The surface that the binder covered was a patch of short helical segments and loops on a GPI inositol-deacylase PGAP1-like alpha/beta domain-containing protein from Streptomyces. It offered exposed methionine, tyrosine and leucine side chains beside a more polar stretch rich in histidine and threonine. The binding effects reported here were predicted from computer-generated structures, and nothing was measured.

Target sequence, possibly one domain of the protein: MYLIHGYDPTIKSKGCKKWSTAAKAMKSWGWKGKFVRVGFYAIDQGTGCTVNIAPNGDADTPIRELGKQLAWDIYNRYTVRGKTVDLVGHSMGGLIARAALTGTARHEAGFPSKLYVEDAVTLGTPHRGAMSAYLCQEGRQCADMRATSSFMEWLGPALPQADQGTDWTLIASHADHVATVNTASPELSGAQHLVRYAATTGLTHGKLRTTTDGTYRMNYSNNGSPWRHIRYGAAPIRAAMNGLYWASRW

Starting sequence of the 70-residue minibinder: MTRRELFLRLLRAVLRLYQAAESGSPDARRAKEEFARLFREYEKELERSTDPDIRISLESFREVYRSIRA

Structure prediction before any mutation:
């Protein structure tokens, strides 16, 4: 399982330590595979990353380039050996995951020829851009996250499929004001599962990556089915792991 | 103020709301009230814009407004 954190280019960033609570919980629930915690900033060094795909990276490193480097790490570590992986991205981390599969599925130059990714889960990922990115004055990653950016145009209107298929789960919260539900769980072509926590849950942008326990009011839609409401839905990290195993339980 | 200035004021109000909500700050109620007031005041004027940045962001502003009223 790849764990890909979001935009945080500052020296105060915890880097790959951001995943410690989630990884511990998923292991206690019976996850048997490896965790690959992905770094992509120079400041991610020494923060518990399994790999740093951009050791000299900063806020100016394009998200498409990070997607390319992620694709090669997956290919070289797993796909070349006939093994599949799962991807879990938080915020911009989900855009890095989507970029890896997009460039590969389109057979774009510089991407590997194939990837095996069985499941992809995004937590608060601005698939259609984040409006807060219009306040950024610096940095390519911030510019890439604008809805009108060339990067968003390149991603296009659909979620990509890796070789042998990919099941996409988009987890959002109405209490997330950084990546609102219209961008974090949009009804894109290729999105098999949409999960939207109620505003009253208080599940903010950061809490989507860290909340492992409790039950939460949510709406969900599977494979284009009518939205269903449940009162006691799983916490975001449990819902993410459920998306990897069950694809229909939230 | 121009439509772009109204837009940027709403964006700053959303950012303050996010920061207060993430930290659990007691300022969260004030940030909600400020965003709601500015959104009610500015929505109609912003809706008239042809700027694609503003037009795309209006749906997200409406979602934030619905969310803080829940």
């Amino acid at each position: 399982m790849y764990l890909i954190h979001g935009y945080d280019p500052t020296i105060k960033s915890k880097g790959c330590k951001k995943w410690s609570t989630a990884a511990k919980a998923m292991k206690s629930w019976g996850w048997k595979g490896k965790f690959v915690r992905v770094g992509f900033y120079a400041i991610d060094q020494g923060t518990g990353c399994t790999v740093n795909i951009a050791p000299n990276g900063d806020a100016d490193t394009p998200i498409r380039e990070l997607g390319k480097q992620l694709a090669w790490d997956i290919y070289n570590r797993y796909t070349v050996r006939g093994k599949t992986v799962d991807l879990v991205g938080h915020s911009m981390g989900g855009l890095i995951a989507r970029a890896a599969l997009t460039g590969t599925a389109r057979h774009e130059a510089g991407f590997p020829s194939k990837l095996y990714v069985e499941d992809a889960v995004t937590l608060g990922t601005p698939h259609r851009g984040a409006m807060s990115a219009y306040l950024c004055q610096e940095g390519r990653q911030c510019a890439d996250m604008r809805a009108t950016s060339s990067f968003m145009e390149w991603l296009g209107p659909a979620l990509p499929q890796a070789d042998q298929g990919t099941d996409w789960t988009l987890i959002a919260s109405h209490a997330d004001h950084v990546a609102t539900v219209n961008t974090a769980s949009p009804e894109l072509s290729g999105a098999q599962h949409l999960v939207r926590y109620a505003a009253t849950t208080g599940l903010t942008h950061g809490k989507l990556r860290t909340t492992t326990d409790g039950t939460y009011r949510m709406n969900y839609s599977n494979n284009g089915s009518p939205w269903r409401h449940i009162r006691y839905g799983a916490a975001p990290i449990r819902a993410a792991m459920n998306g990897l195993y069950w694809a229909s339980r939230w | 103020m121009t439509r772009r200035e109204l837009f940027l004021r709403l964006l700053r109000a959303v950012l303050r709301l996010y920061q207060a909500a993430e930290s659990g700050s007691p300022d969260a109620r004030r940030a909600k009230e400020e965003f709601a007031r500015l959104f009610r005041e500015y929505e109609k004027e912003l809706e008239r814009s042809t700027d694609p940045d503003i037009r795309i962001s209006l749906e997200s502003f409406r979602e934030v407004y619905r969310s803080i009223r829940a």

The binder met the target with its first and third helices. Helix 1 ran from the target's Met131, Tyr134 and Leu135 past His177 to Thr204 and Gly206. Helix 3 ran from Ala147 and Thr148, across Met131, to the stretch from His174 to Asn182. Throughout, residues numbered up to 70 belong to the binder and those above 100 to the target. A script chose the substitutions, and each trial was built on and compared with the working design, the best one up to that point.

Trial 1 put leucine in place of Glu59, histidine in place of Glu63 and valine in place of Ser67, all on helix 3. The predicted verdict was strongly destabilizing for binding. Glu59 had rested against the target's Asn182, Glu63 had hydrogen-bonded to His174, and Ser67 to His177 and the backbone of His174. The variant could not be placed reliably on the target, so its new contacts were unknown. Losing polar partners for this polar stretch was a plausible cause, and the starting design was retained.

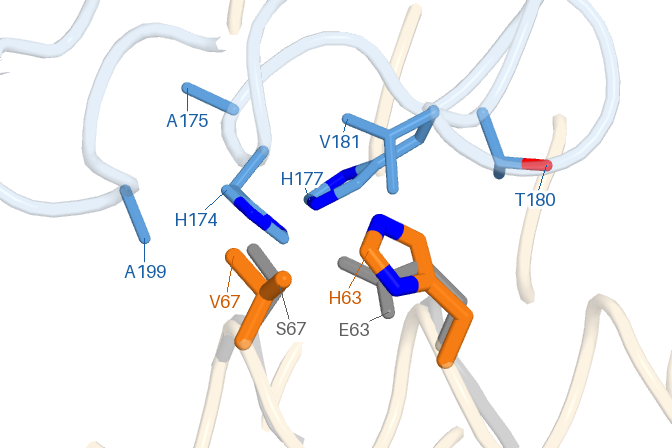
Histidine in place of Glu63 and valine in place of Ser67, laid onto the earlier pose near the target's His174, His177 and Thr180, with old side chains gray, new ones orange and target residues blue. Throughout, dashed lines are the polar contacts of just the one model drawn; a bond that most other predictions lack is treated as absent in the text.

Trial 2 introduced methionine in place of Leu15 on helix 1 and glutamine in place of Ser60 on helix 3. What the pair produced was tighter predicted binding. Met15 lay against the target's Leu135, as the leucine had. Ser60 had hydrogen-bonded to Thr180 and Asn182, whereas the longer glutamine reached the backbone of Gly129 and Met131 and still leaned on Met131. Glu63 now bonded to Thr180 and the backbone of Val181 and Asn182. The richer polar network probably helped, although neither substitution was tested alone. Both entered the working design.

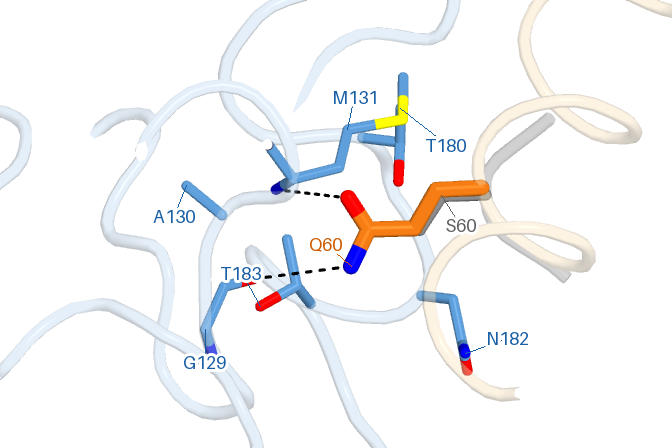
Glutamine in place of Ser60, with the target's Gly129, Met131, Thr180 and Asn182.

Trial 3 used isoleucine in place of Leu11 on helix 1 and aspartate in place of Glu63. With the working design as the baseline, this lowered predicted affinity. Ile11 kept the leucine's contacts with the target's Met131 and Leu135 and added Tyr134. Asp63, a carbon shorter than glutamate, bonded to Asn182 but gave up the hydrogen bonds to Thr180 and the backbone of Val181 and Asn182. Gln60 also lost its bond to Met131. The shortened acid seemed the likelier culprit, and neither change was kept.

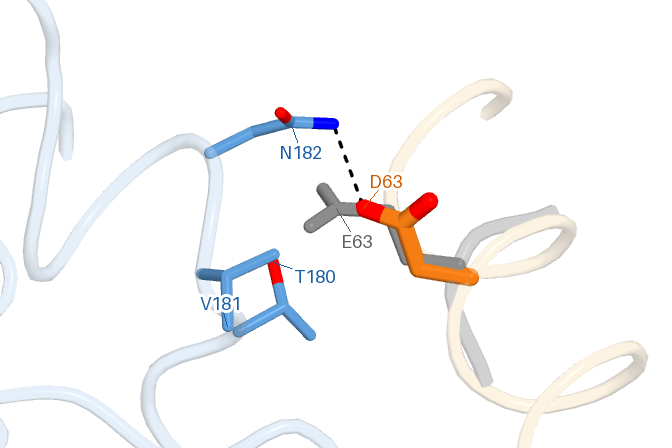
Aspartate in place of Glu63, with the target's Thr180, Val181 and Asn182.

Trial 4 combined alanine in place of Val14, methionine in place of Glu22 and glutamate in place of Asp53. This variant lost much of its predicted affinity and was dropped. On helix 1, Val14 had sat against the target's Met131 and His177, and Glu22 had bonded to Thr204 and the backbone of Gly206 and Lys207. On helix 3, Asp53 had bonded to Tyr134 and Thr148. No dependable model of the complex emerged. Methionine could hardly replace a carboxylate's hydrogen bonds, but the other changes could equally have contributed.

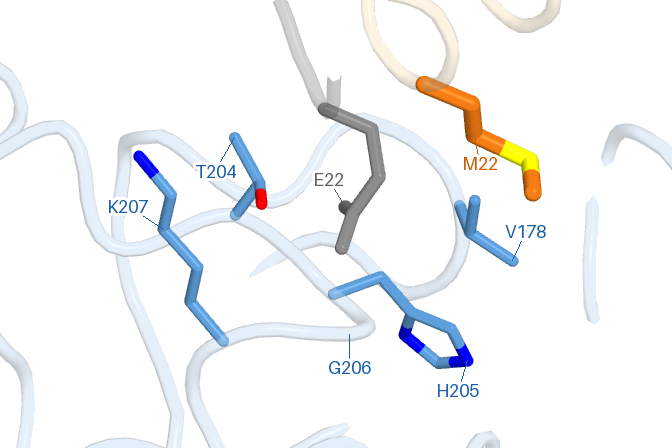
Methionine in place of Glu22, with the target's Thr204, Gly206 and Lys207.

Trial 5 placed phenylalanine in place of both Leu11 and Pro52, with aspartate in place of Glu59. The computed verdict was severely destabilizing for binding, and the working design stood. Pro52 and Glu59 had only grazed the target's Thr148 and Asn182, while Leu11 had been seated against Met131 and Leu135. An aromatic ring may have been too bulky for that seat, though the binding mode was too uncertain to show it.

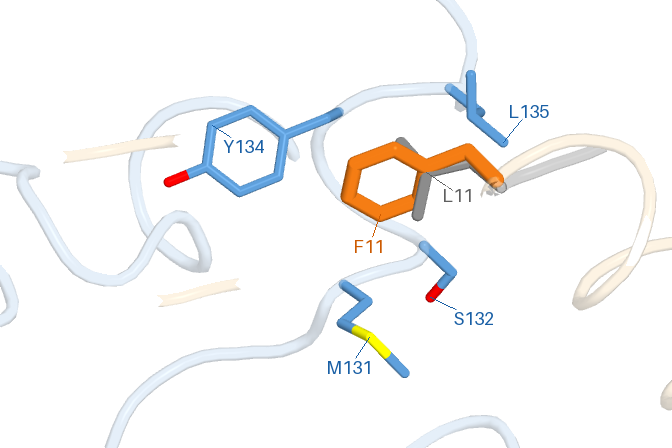
Phenylalanine in place of Leu11, with the target's Met131, Tyr134 and Leu135.

Trial 6 brought methionine in place of Phe7, isoleucine in place of Leu11 and leucine in place of Ala28. Together they produced tighter modelled binding, and all three were carried forward. Met7 took over the phenylalanine's contact with the target's Tyr134. Ile11 again touched Tyr134 as well as Met131 and Leu135, and the binder's Leu8 joined in against the tyrosine. Position 28, on helix 2, had no lasting contact with the target in either form. Fuller nonpolar packing around Tyr134 was a reasonable explanation, and the result suggested that isoleucine had not been the problem in trial 3.

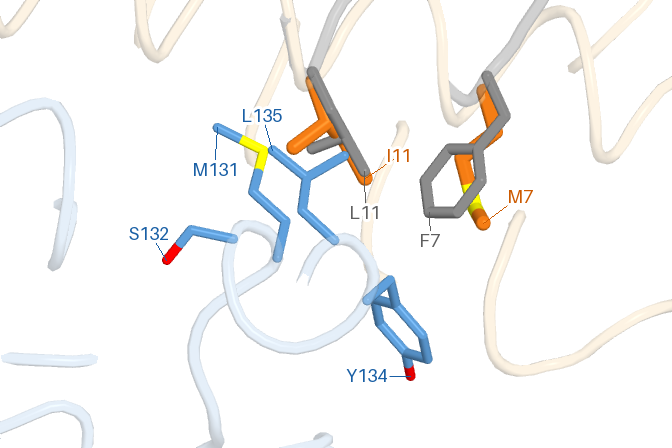
Isoleucine in place of Leu11 and methionine in place of Phe7, with the target's Met131, Tyr134 and Leu135.

Trial 7 tested only glycine in place of Ser67, which lowered predicted affinity relative to the working design. The serine had hydrogen-bonded to the target's His177 and the backbone of His174, while glycine merely brushed His174 and Ala199. The missing hydroxyl probably explained the loss, perhaps together with glycine's tendency to loosen a helix. Serine stayed.

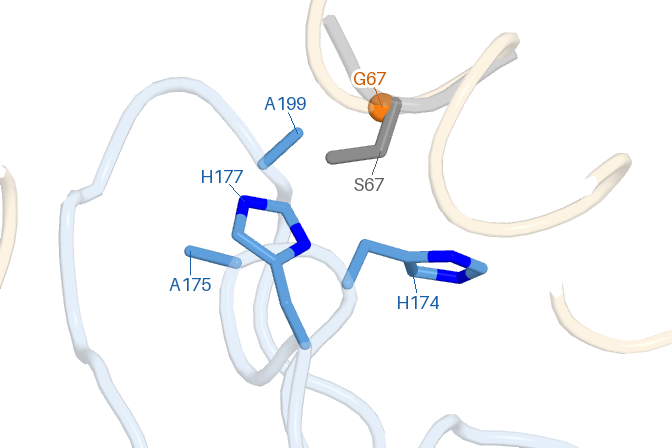
Glycine in place of Ser67, with the target's His174, His177 and Ala199.

Trial 8 paired lysine in place of Glu22 with glycine in place of Glu63. The variant was predicted to lose a great deal of affinity and was set aside. Neither new residue held a steady contact, so the bonds from position 22 to the target's Thr204 and Gly206 vanished, as did those from position 63 to Thr180, Val181 and Asn182. Gln60 also left the backbone of Gly129 and Met131 for Thr180. A carboxylate can accept hydrogen bonds from hydroxyls and backbone amides, which neither a lysine nor a glycine side chain can do.

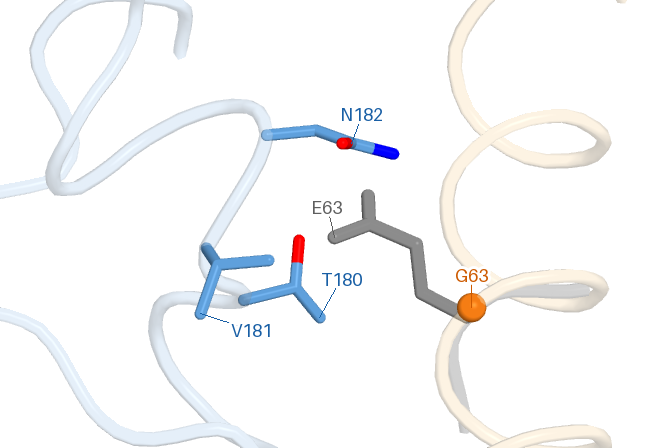
Glycine in place of Glu63, with the target's Thr180, Val181 and Asn182.

Trial 9 put isoleucine in place of Leu17 on helix 1 and leucine in place of Ser67. The prediction judged this heavily destabilizing for binding, and it was not adopted. Ile17 still lay against the target's His177. Leu67 pressed on His174 without the serine's hydrogen bonds, while Gln60 lost its backbone bonds and Glu63 its bond to Thr180. These wider losses suggested that the bulkier residue had nudged helix 3 out of position.

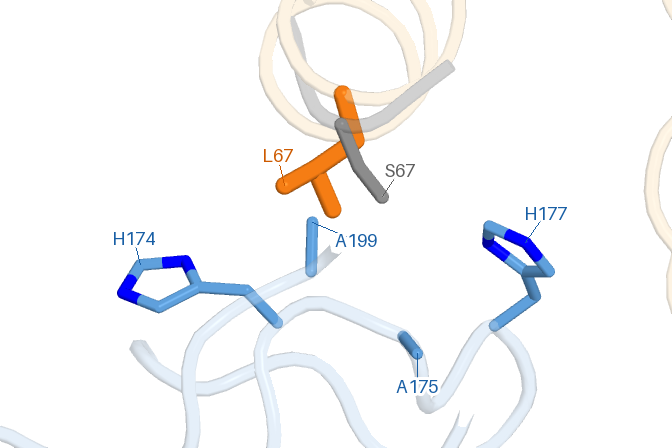
Leucine in place of Ser67, with the target's His174 and His177.

Trial 10 made a single change on helix 3, valine in place of Ser57, and it yielded tighter predicted binding. The serine had scarcely reached the target's Met131 and Tyr134, whereas valine settled against both. Its branched hydrocarbon side chain presumably filled space on a nonpolar surface where a small hydroxyl had offered little. Val57 joined the working design.

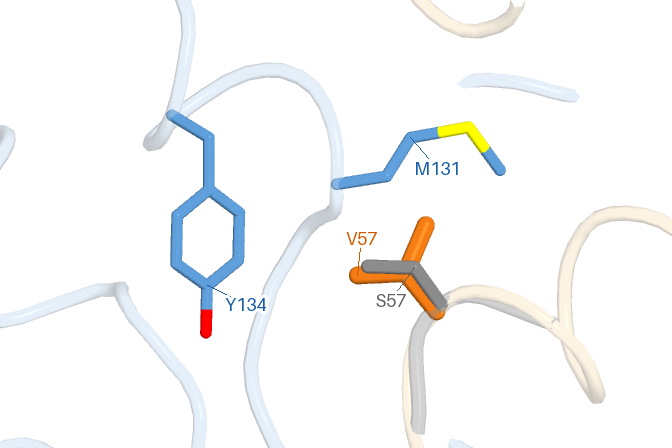
Valine in place of Ser57, with the target's Met131 and Tyr134.

Trial 11 tried valine in place of Leu17 with aspartate in place of Glu63. Against the working design, computed affinity fell, and both were discarded. Val17 preserved the contact with the target's His177. Asp63 bonded to Thr180 and Asn182 but, as in trial 3, missed the backbone of Val181 and Asn182. That again pointed to glutamate's extra reach, though the smaller valine may have shared the blame.

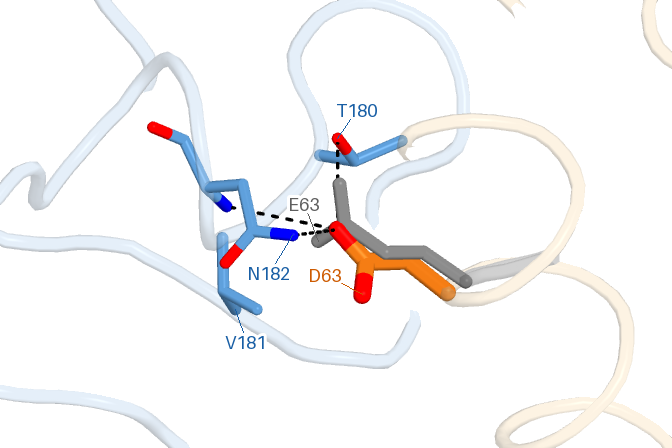
Aspartate in place of Glu63, with the target's Thr180, Val181 and Asn182.

Trial 12 examined threonine in place of Leu8 on helix 1. This variant kept about the same predicted affinity. Leu8 had rested on the target's Tyr134, and threonine made only a glancing contact with Leu135. The leucine's contact therefore appeared dispensable, possibly because Met7, Ile11 and Val57 also covered the tyrosine. With nothing gained, Leu8 remained.

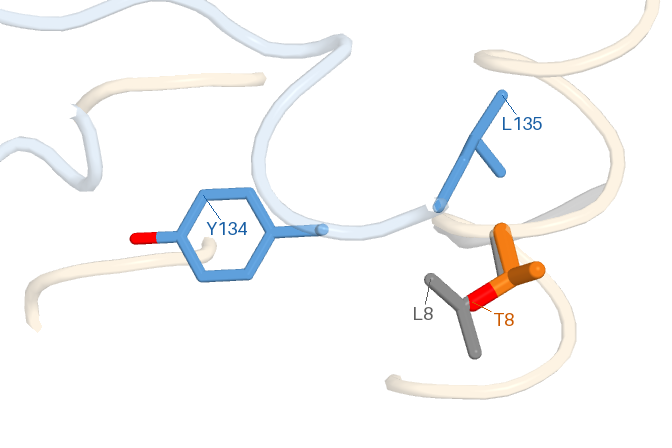
Threonine in place of Leu8, with the target's Tyr134 and Leu135.

Trial 13 combined arginine in place of Ile11, phenylalanine in place of Tyr18 and histidine in place of Glu22, all on helix 1. The modelled verdict was strongly destabilizing for binding, and none was retained. Ile11 had occupied the target's nonpolar patch, Tyr18 had lain against Val178 and His205, and Glu22 had bonded to Thr204 and Gly206. With no trustworthy pose, the cause remained open, but a long charged side chain against Met131 and Leu135 seemed a poor match.

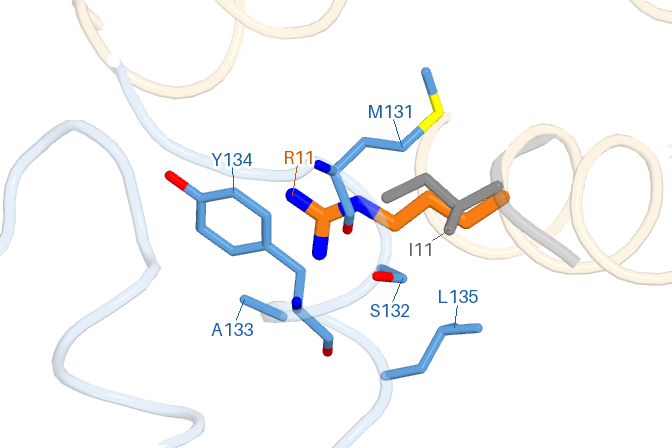
Arginine in place of Ile11, laid onto the earlier pose beside the target's Met131, Tyr134 and Leu135.

Trial 14 restored leucine in place of Ile11 and added phenylalanine in place of Leu17 and glutamine in place of Ser67. The result was much weaker predicted binding, so the working design was unchanged. Leu11 held the target's Met131 and Leu135 but not Tyr134, and Leu8 and Arg12 lost their contacts too. Phe17 stayed against His177. Gln67 touched Ala199 and bonded to His174, though no longer to its backbone. Thinner packing at Tyr134 and crowding near the histidines were both possible causes.

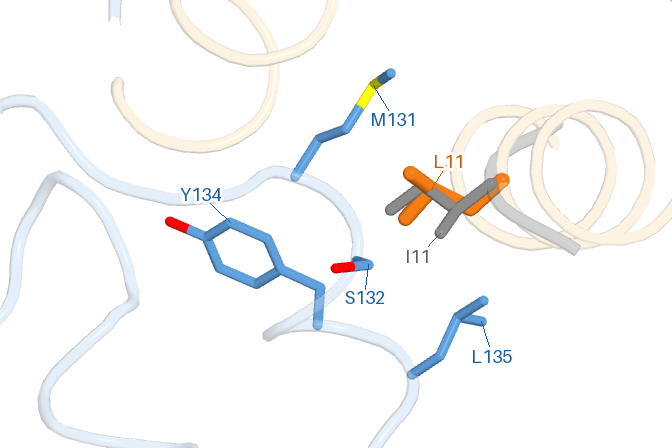
Leucine in place of Ile11, with the target's Met131, Tyr134 and Leu135.

Trial 15 introduced tryptophan in place of Ile11, leucine in place of Glu22 and serine in place of Asp53. Predicted affinity dropped far below the baseline, and the variant was abandoned. It found no convincing position on the target. The changes had removed the carboxylates that bonded to Thr204 and Gly206 at one end of the site and to Tyr134 and Thr148 at the other, and had put a very large ring where isoleucine had fitted. Any of these might have been enough.

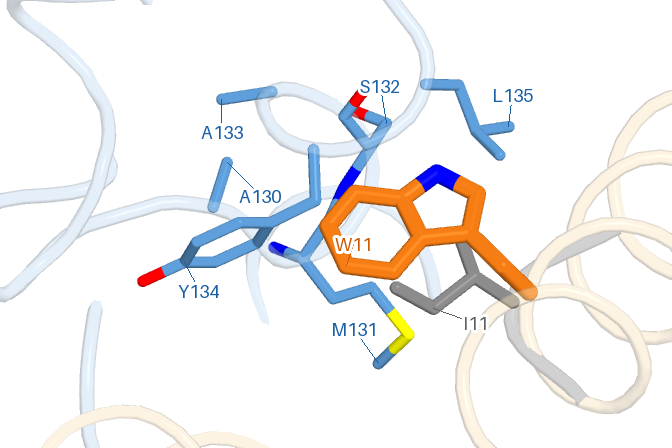
Tryptophan in place of Ile11, laid onto the earlier pose beside the target's Met131, Tyr134 and Leu135.

Trial 16 used serine in place of Ala21, aspartate in place of Glu63 and valine in place of Ile68. The variant lost a large share of its computed affinity and was not kept. Position 21 only skimmed the target's Thr204 before and after, as position 68 did His177. Asp63 retained most of the glutamate's contacts but missed the backbone of Val181, while Glu22 and Gln60 lost their backbone bonds to Gly206 and Met131. These losses fitted the direction of the result without clearly accounting for its size.

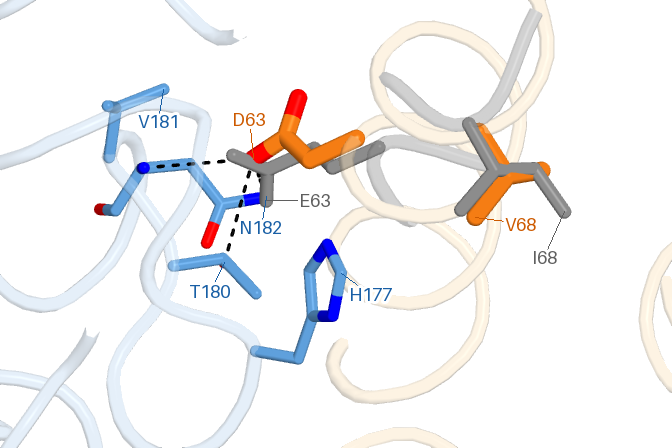
Aspartate in place of Glu63 and valine in place of Ile68, with the target's His177, Thr180, Val181 and Asn182.

The best design overall was the one from trial 10, carrying Met7, Ile11, Met15, Leu28, Val57 and Gln60. It was predicted to bind far better than the starting design, with a confidently modelled interface.

Final sequence: MTRRELMLRLIRAVMRLYQAAESGSPDLRRAKEEFARLFREYEKELERSTDPDIRIVLEQFREVYRSIRA

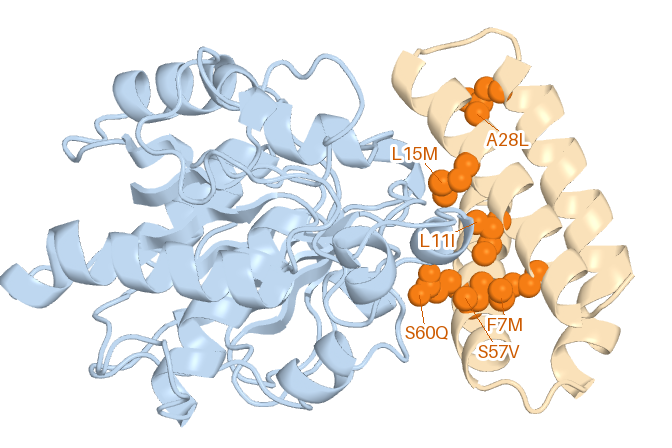
The whole final complex, with the target pale blue, the binder pale orange and side chains that differ from the start as orange spheres.

The predictions favored medium-sized nonpolar side chains over the target's Met131, Tyr134 and Leu135. Valine at binder position 57 was the clearest case, supported by isoleucine at 11 and methionine at 7, which arrived together, while position 8 tolerated threonine. Val14, Leu17, Tyr18, Phe61 and Val64 extended the packing from Met131 across His177 to Val178 and His205.

Around that core, the predictions favored polar side chains of the proper length: glutamine at 60 for the backbone of Gly129 and Met131, glutamate at 63 for Thr180 through Asn182, and a small serine at 67 for the backbone of His174. They also favored keeping Glu22 for Thr204 and Gly206, and Asp53 for Tyr134 and Thr148. The changes to avoid were aromatic or charged residues at 11, loss of the acid at 22, a shorter side chain at 63, and either glycine or added bulk at 67. Of these warnings, only the one about glycine at 67 rested on a substitution tested alone.